# Reading a minibinder interface, change by change

A tyrosine on a strand of the target, next to a patch of isoleucines, offers a binder both a flat ring to rest against and a hydroxyl for hydrogen bonding. It belongs to Helicobacter 2-amino-4-hydroxy-6-hydroxymethyldihydropteridine pyrophosphokinase, an enzyme of folate synthesis. Our starting design is a helical minibinder of 84 residues.

Target: MNLSMKYFPYIQRYPKYAKNIAILGIGSNLGNCLQILHNLFITLTNHRKIHIYSTSYIYKNVAFGYTKQPDFYNTSIILTTNMCVRSMFALIFYLERKFGRSRVRSFKNAPRSLDIDLIYFANMRICFKHLHLPHQDFHNRKSVLLPLRFQLGLNK

Starting binder: MEVEELPSEEEQKKATKKQAKEMKENLEEVFKAYKKGKLSDEDKKAFKNFLKALKSVYDALKSEKDEVTDLGKALSEMLEGMDQ

This is the structural model for those sequences.
């Protein structure tokens, strides 16, 4: 189910084409997920080295009544940056901690306030193997890729 | 903050086309500046790399079921024009 709010979807009217393109897969299923996504956008757009190009609608994955996990929200962000890939990973780790830090992680695949995957960087493609959903593996690729397909007009 | 569900499948398809059209228009504006000789060598390289990456992602995501979109056609044409 696709949702919209301020900044999702978004396209920059006057984009800057920095050295590297980066594509982020974004997920959230703990806390005020939509507010976390909004605050992430604001943080990224205020970052001196990050130039948001576009974001997708928010794809809501509804948890079935047979699971204890909350609904999962997914979107994608296309940006450019002059940062190298190591600096981009460092920023991702920082952002996940800032918005998603839990005092205790009980289990592998526990819900997260913010999960950021680096899907693409410059001319490199990065695997999706580390993505986690309430229904592991069956929907990982679809829930990450659907927002990105929307941004590229592939939902005919 | 206001949150809205997208309406019917047909309206979702229209919204997808609109965003892709805006992306296409942004890229074509920069391509026009390239054709006029207004981009520095660094800016030409960055723009060409962005087009290549976007085309690569587009091709990876497009299935046999998907028709070639206006954005997809424009990416191919701009890249060909920059190689000449």
């Amino acid at each position: 189910m696709n949702l919209s709010m301020k900044y999702f979807p978004y396209i920059q009217r006057y984009p800057k084409y920095a050295k590297n393109i980066a594509i982020l897969g974004i997920g959230s299923n703990l806390g005020n997920c939509l507010q976390i996504l909004h605050n992430l956008f604001i943080t990224l757009t205020n970052h001196r080295k990050i130039h948001i190009y576009s974001t997708s609608y928010i794809y809501k994955n509804v948890a079935f009544g047979y699971t204890k996990q909350p609904d999962f929200y997914n979107t994608s962000i296309i940006l450019t940056t002059n940062m190298c890939v190591r600096s981009m990973f460092a920023l991702i780790f920082y952002l996940e901690r800032k918005f998603g830090r839990s005092r205790v992680r009980s289990f592998k695949n526990a819900p997260r306030s913010l999960d950021i995957d680096l899907i693409y960087f410059a001319n490199m493609r990065i695997c999706f193997k580390h993505l986690h959903l309430p229904h592991q593996d069956f929907h990982n690729r679809k829930s990450v890729l659907l927002p990105l397909r929307f941004q590229l007009g592939l939902n005919k | 903050m206001e949150v809205e569900e997208l309406p019917s499948e047909e309206e979702q398809k229209k919204a997808t086309k609109k965003q892709a059209k805006e992306m296409k228009e942004n890229l074509e504006e920069v391509f026009k500046a390239y054709k006029k000789g207004k981009l520095s060598d660094e800016d030409k390289k960055a723009f060409k790399n962005f087009l290549k990456a976007l085309k690569s992602v587009y091709d990876a995501l497009k299935s046999e079921k998907d028709e070639v979109t206006d954005l997809g056609k424009a990416l191919s044409e701009m890249l060909e024009g920059m190689d000449q």

All structures and binding effects here come from computation, not from measurement. Each variant is compared with the reference, the best design up to that point. Changes are always made in the binder.

## A15Q, V57I and E67I

What follows from enlarging two helix residues and removing a loop charge?

Prediction: Computed binding stays about level. Binder Gln15 hydrogen-bonds to target Tyr57 but gives up alanine's contact with Phe150. Ile57 keeps valine's target neighbors, Ile23, Tyr120 and Leu148, and adds Leu152, while binder Ile67 finds no lasting partner. The starting design remains the reference.

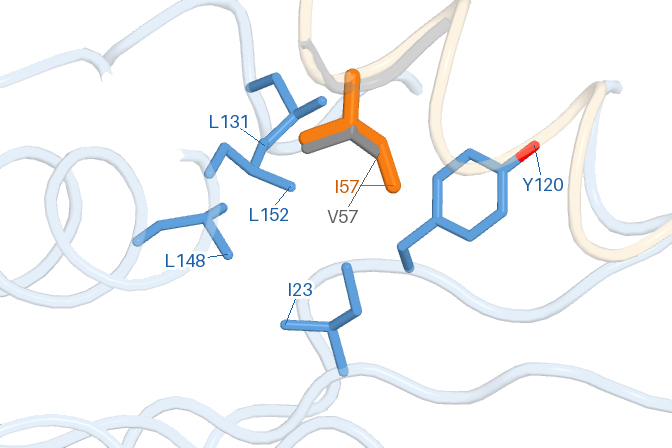
V57I beside target Ile23, Tyr120, Leu148 and Leu152, with the old side chain gray, the new one orange and the target blue. Here and below, any dashes link polar atoms that lie close in one sampled model; the text counts only contacts that most of the models share.

## Y58E

Can glutamate stand in for a tyrosine in the second helix?

Prediction: The variant is a comparable predicted binder and is not kept. Glu58 lies against target Leu152 and Leu154, just as tyrosine does. Its short hydrocarbon stretch may supply all the contact needed here.

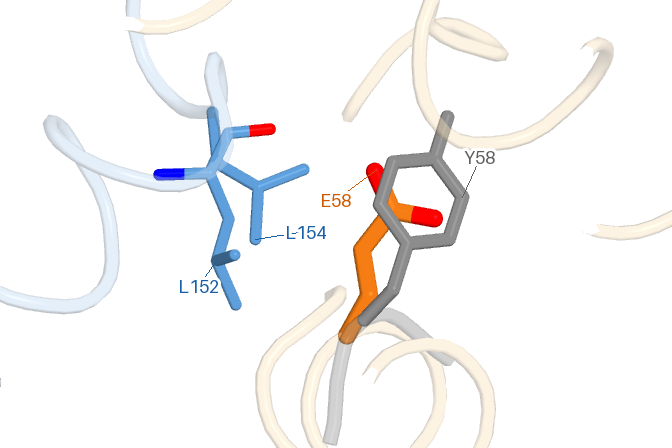
Y58E with target Leu152 and Leu154.

## A20F, F50T and E67Y

What happens when two rings are added and another is removed?

Prediction: Computed binding goes down sharply, so the reference stands. Binder Phe50 spans target Tyr17, Ile21, Tyr53, Ile78 and Thr80. Threonine keeps only Ile21 of these, though it adds a hydrogen bond to Tyr14. Binder Phe20 meets target Gly153, and Tyr67 only grazes the target. Uncovering the hydrophobic patch is a plausible cause, but the changes are not separated.

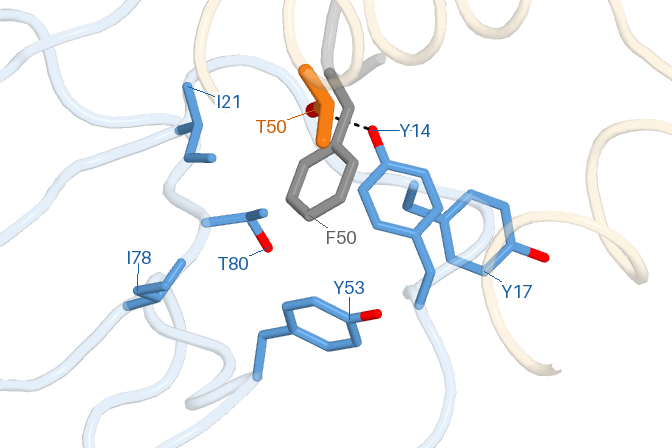
F50T among target Tyr14, Tyr17, Ile21, Tyr53, Ile78 and Thr80.

## T69Y

How does a large ring fare in the binder's loop?

Prediction: Computed binding hardly moves, and the change is dropped. Thr69 only brushes target Leu152, Gly153 and Leu154, and tyrosine makes no consistent contact.

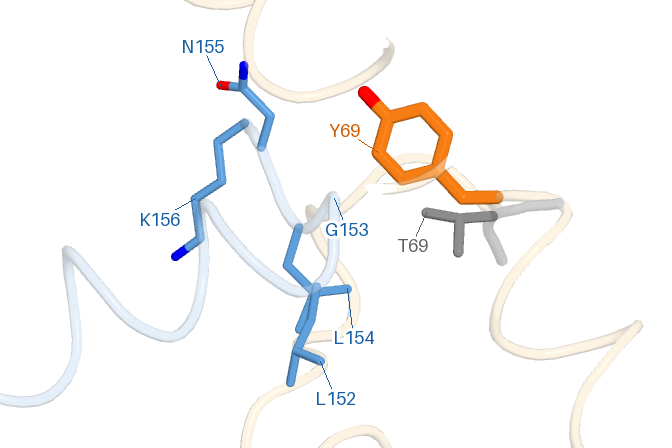
T69Y near target residues Leu152 through Lys156.

## A15Q, E22R and N26S

What does rearranging the first helix's polar groups do?

Prediction: This is neither a better nor a poorer predicted binder, leaving the reference in place. Arg22 rests on target Ile11 as glutamate does, despite the reversed charge. Ser26 loses asparagine's hydrogen bond to the target's Gln12 backbone, and binder Gln15 retains only a faint touch on target Phe150.

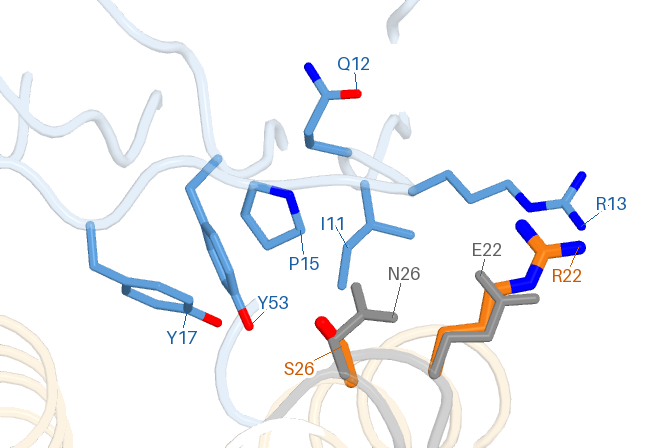
N26S and E22R with target Ile11, Gln12, Arg13, Pro15, Tyr17 and Tyr53.

## A46N

What if a second-helix alanine becomes an amide?

Prediction: Computed binding goes up, and this variant becomes the reference. Ala46 simply touches target Tyr17. Asn46 hydrogen-bonds to the backbone of target Ala18, while its own backbone bonds to target Tyr14.

The neighbors adjust too. Binder Val30, Phe47 and Phe50 leave target Tyr17, Val30 meets Tyr14, and binder Asn26 gains a hydrogen bond to target Tyr53. The amide probably suits this loop because it can pair with exposed backbone, which a methyl group cannot do.

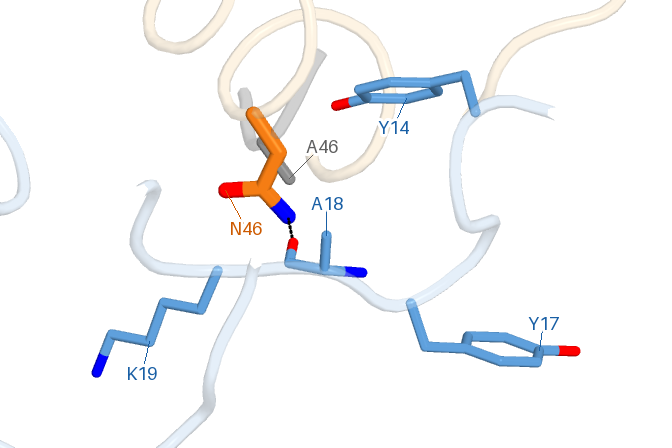
A46N with target Tyr14, Tyr17, Ala18 and Lys19.

## L6Y, Q12M and T16V

How do a ring and two nonpolar side chains fare near the binder's N terminus?

Prediction: The variant is a better predicted binder and takes over as the reference, with Asn46 retained. Tyr6 keeps leucine's backbone pairing with target Asn2 and its contact with Tyr57, then adds Leu3 and Ser4. Binder position 12 moves from target Met1 to Asn2, Tyr57 and Phe150. Val16 touches target Phe150, like threonine, plus Gly153.

Fuller nonpolar cover of the target's aromatic rings may explain the gain, but no single change can take the credit.

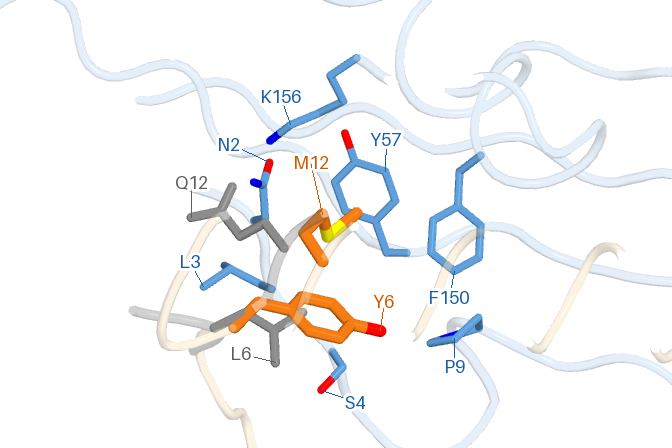
L6Y and Q12M with target Asn2, Leu3, Ser4, Pro9, Tyr57, Phe150 and Lys156.

## E4I, L27M and T69D

What comes of changing the tail, first helix and loop together?

Prediction: Computed binding goes down, and the reference holds. Ile4 preserves the backbone pairing with target Ser4, Met27 adds target Tyr53 to its contact with Tyr14, and Asp69 stays marginal. These local contacts do not explain the decline. Elsewhere, binder Tyr6 loses target Tyr57 and binder Leu54 loses target Leu152, which may contribute.

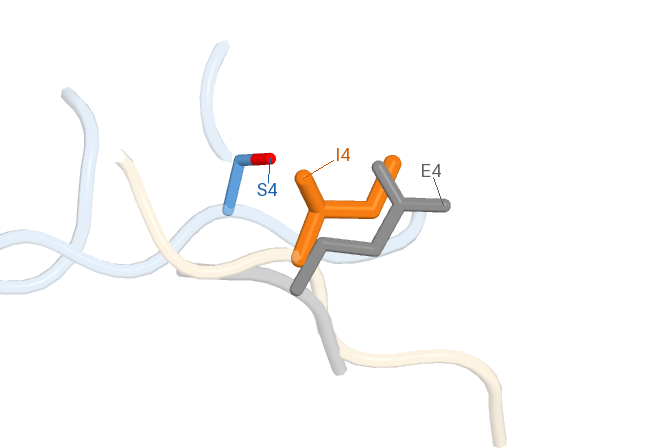
E4I beside target Ser4.

## N26Y, F50A and Y58F

What if one position gains a ring, another loses one and a third sheds a hydroxyl?

Prediction: The result is a poorer predicted binder and is set aside. Tyr26 spreads onto target Pro15 and Tyr53 but loses asparagine's hydrogen bond to Tyr53. Ala50 reaches only target Ile21, and Phe58 keeps target Leu154 while losing Leu152. The space left by Phe50 is a likely cost, though any of the changes could contribute.

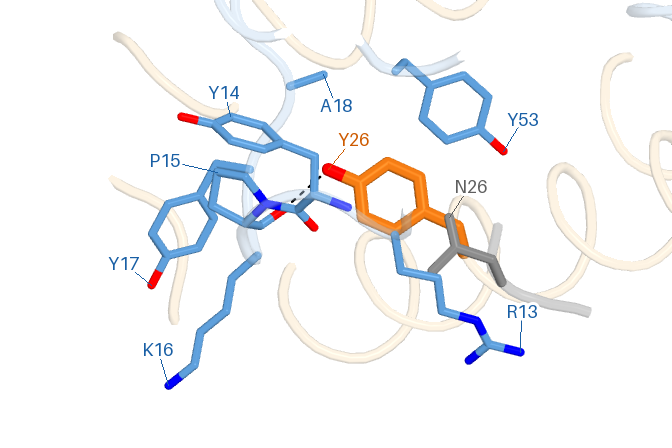
N26Y with target Arg13 through Ala18, and Tyr53.

## L27Y, L54R and L61F

How does the interface respond when three leucines give way to larger residues?

Prediction: Computed binding goes down by a wide margin, so none is carried forward. Tyr27 leaves target Tyr14 and hydrogen-bonds to Tyr53. Arg54 still touches target Leu152 and adds bonds to the Gln151 and Leu152 backbone. Phe61 keeps target Leu145, Leu148 and its backbone bond to Arg149, and also reaches Phe128 and Leu152.

The new contacts do not account for the drop. Crowding, or the cost of placing a charge beside leucine, might.

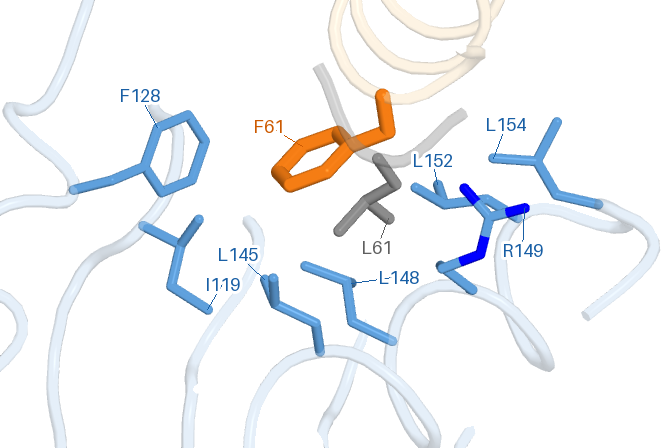
L61F among target Ile119, Phe128, Leu145, Leu148, Arg149, Leu152 and Leu154.

## F50R

What does a long, charged side chain do at position 50?

Prediction: It makes a poorer predicted binder, and Phe50 stays. Arginine bonds to the target's Lys16 backbone and touches Tyr17, abandoning Tyr14, Ile21, Tyr53, Ile78 and Thr80. Because this change comes alone, the loss can be assigned to it. A polar link to the loop apparently cannot replace a ring seated on the hydrophobic strands.

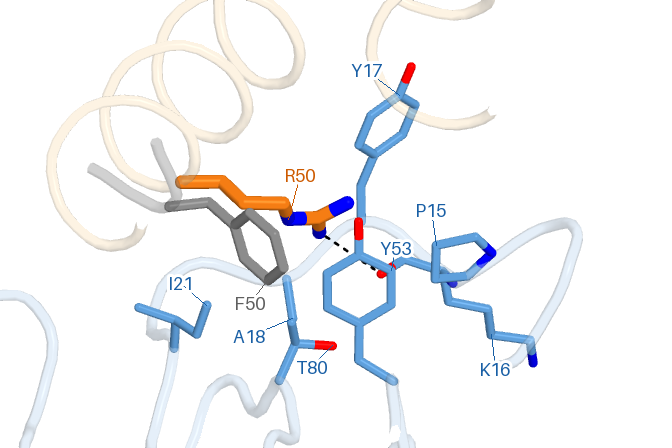
F50R with target Pro15 through Ala18, Ile21, Tyr53 and Thr80.

## Q19G

What happens when a first-helix glutamine loses its whole side chain?

Prediction: Computed binding is essentially unchanged, as is the reference. Gln19 bonds to the backbone of target Tyr10 and Thr55 and touches Ile11 and Phe150, whereas glycine has no persistent contact. Those bonds may do little more than repay the cost of pulling polar groups out of water.

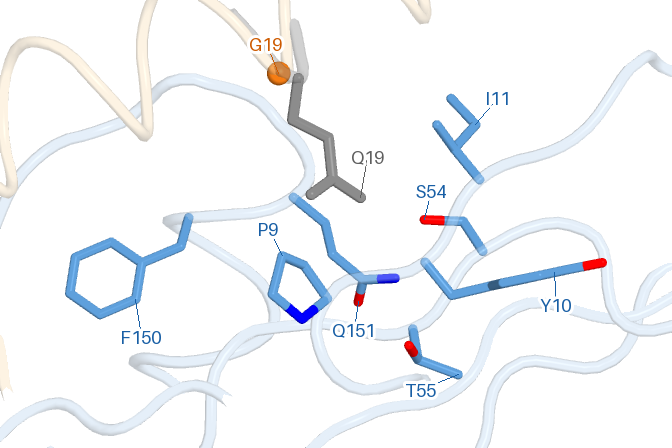
Q19G with target Pro9, Tyr10, Ile11, Ser54, Thr55, Phe150 and Gln151.

## Y6L, F50L and L61D

What if two rings become leucines and a leucine becomes aspartate?

Prediction: This is a far poorer predicted binder and is discarded. Leu6 gives up target Leu3 and Ser4. Leu50 keeps target Ile21 and Tyr53 but misses Ile78 and Thr80. Asp61 touches only target Arg149, losing Leu145, Leu148 and the backbone bond. Carboxylate is a poor chemical match for leucines, but three regions lose contact at once, so the blame cannot be divided.

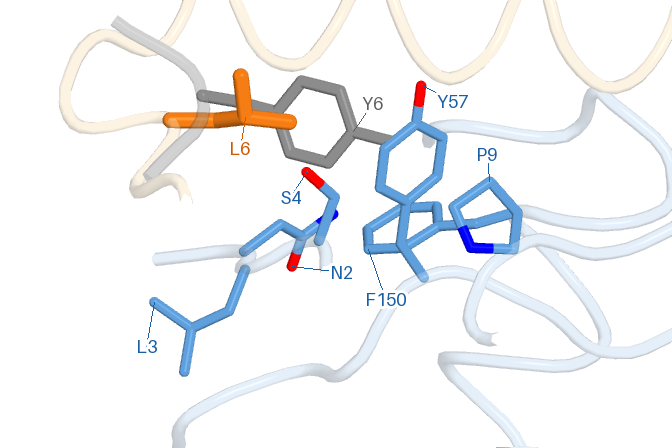
Y6L with target Asn2, Leu3, Ser4, Pro9, Tyr57 and Phe150.

## A15H, L27M and F50Y

How does tyrosine at position 50 fare alongside two first-helix changes?

Prediction: Computed binding goes down, and the reference is retained. Tyr50 keeps target Ile21, Tyr53 and Thr80, loses Ile78, and swaps Tyr14 for Tyr17. Binder His15 moves from target Phe150 to Pro9. Met27 loses target Tyr14, and binder Asn26 loses its bonds to target Tyr14 and Tyr53. The new hydroxyl may disturb the fit, though its effect is not isolated.

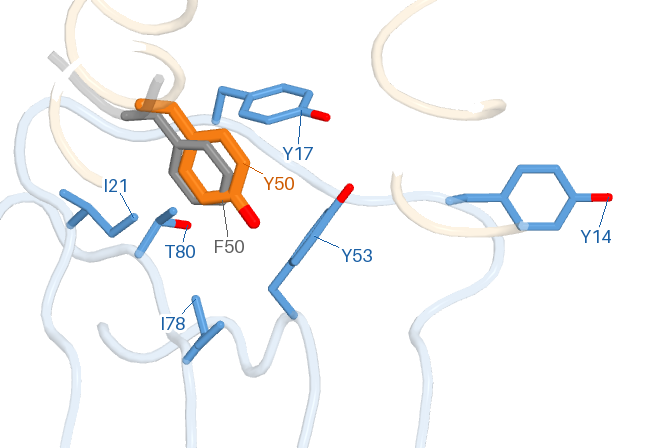
F50Y among target Tyr14, Tyr17, Ile21, Tyr53, Ile78 and Thr80.

## Q19S

What does a short polar residue do at position 19?

Prediction: Computed binding stays much the same, and serine is not adopted. It touches target Phe150 but makes neither of glutamine's bonds to the Tyr10 and Thr55 backbone. As with glycine, those bonds appear dispensable.

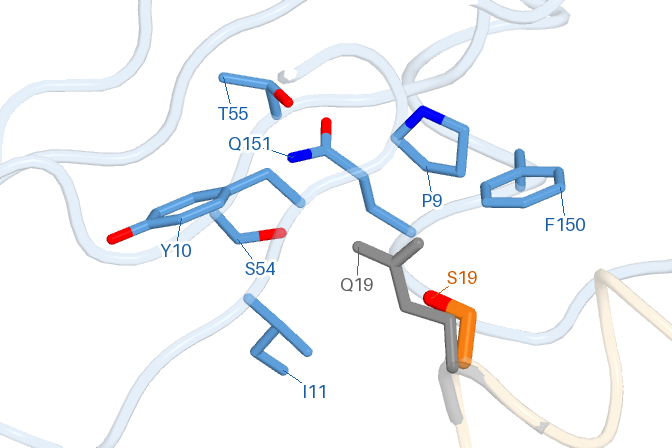
Q19S with target Pro9, Tyr10, Ile11, Ser54, Thr55, Phe150 and Gln151.

## K62D

Does reversing a charge just beyond the second helix matter?

Prediction: The variant is a similar predicted binder, so Lys62 remains. Lysine leans on target Leu154, which aspartate scarcely reaches. Binder Leu61 picks up that contact, perhaps compensating.

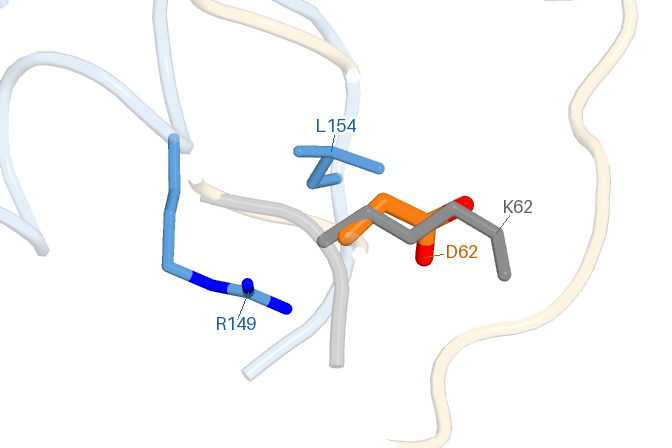
K62D near target Arg149 and Leu154.

## V3I, M12L and Y58F

What do three conservative swaps amount to?

Prediction: Computed binding holds roughly steady, and the reference carries on. Ile3 keeps target Leu3 and Leu34 but loses Met5. Leu12 matches methionine's contacts with target Asn2, Tyr57 and Phe150, and Phe58 matches tyrosine's with target Leu152 and Leu154. Similar nonpolar shapes seem interchangeable here.

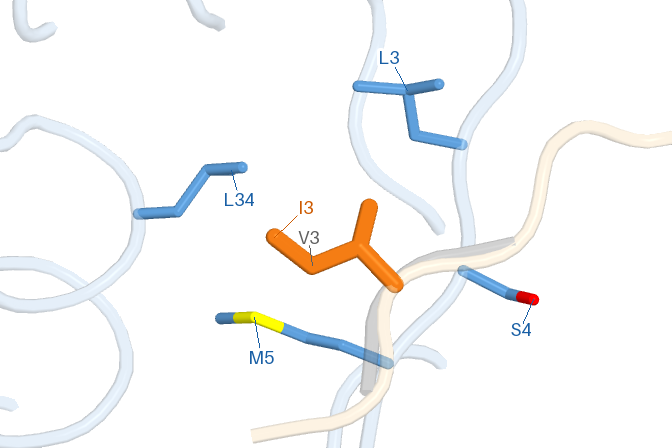
V3I with target Leu3, Ser4, Met5 and Leu34.

## E22S

What if a first-helix glutamate shrinks to serine?

Prediction: Computed binding shows no clear shift, and the change is not kept. Both residues touch target Ile11, a contact that appears to need no charge.

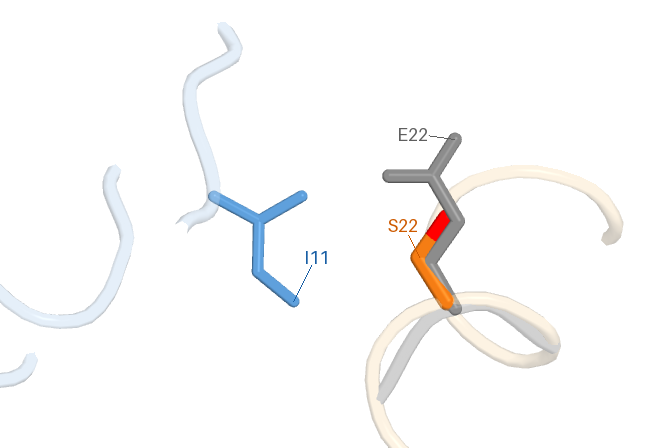
E22S beside target Ile11.

## The final design

The best design overall carries A46N together with L6Y, Q12M and T16V. It is a far better predicted binder than the start, and its interface is modelled with confidence.

Final binder: MEVEEYPSEEEMKKAVKKQAKEMKENLEEVFKAYKKGKLSDEDKKNFKNFLKALKSVYDALKSEKDEVTDLGKALSEMLEGMDQ

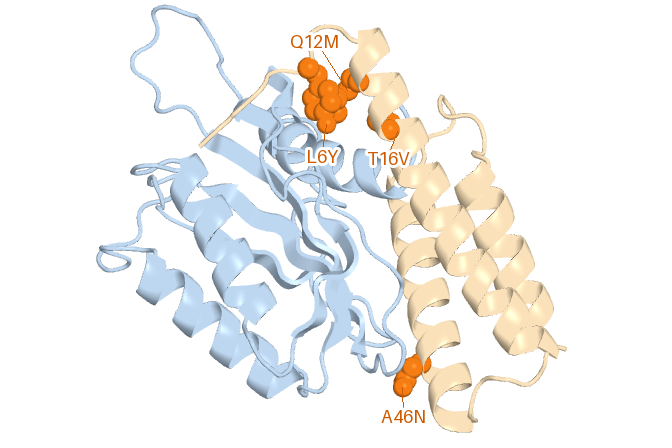
The final complex, with the target pale blue, the binder pale orange and side chains that differ from the start as orange spheres.

## What this target wants

The predictions favor phenylalanine at binder position 50, covering target Tyr14, Ile21, Tyr53, Ile78 and Thr80. Every variant that replaces it is a poorer predicted binder, although only arginine is tested alone. Nearby, they favor asparagine at 46, whose amide can pair with the target's loop backbone.

At the binder's N terminus, the favored arrangement is backbone pairing with target Asn2 and Ser4, supported by Tyr6, Met12 and Val16 as a group. These cover target Tyr57 and Phe150, and leucine also seems acceptable at 12.

Binder Leu54 and Leu61 meet the target's leucine-rich helix. Computed binding falls steeply in both variants that put charge or bulk there, so leucine is the safer choice, with the caveat that other changes come along each time.

Binder positions 19, 22, 58 and 62 tolerate the single changes tried, as does tyrosine at 69. The main thing the predictions argue against is giving up well-fitted hydrophobic contact, even in exchange for a new hydrogen bond.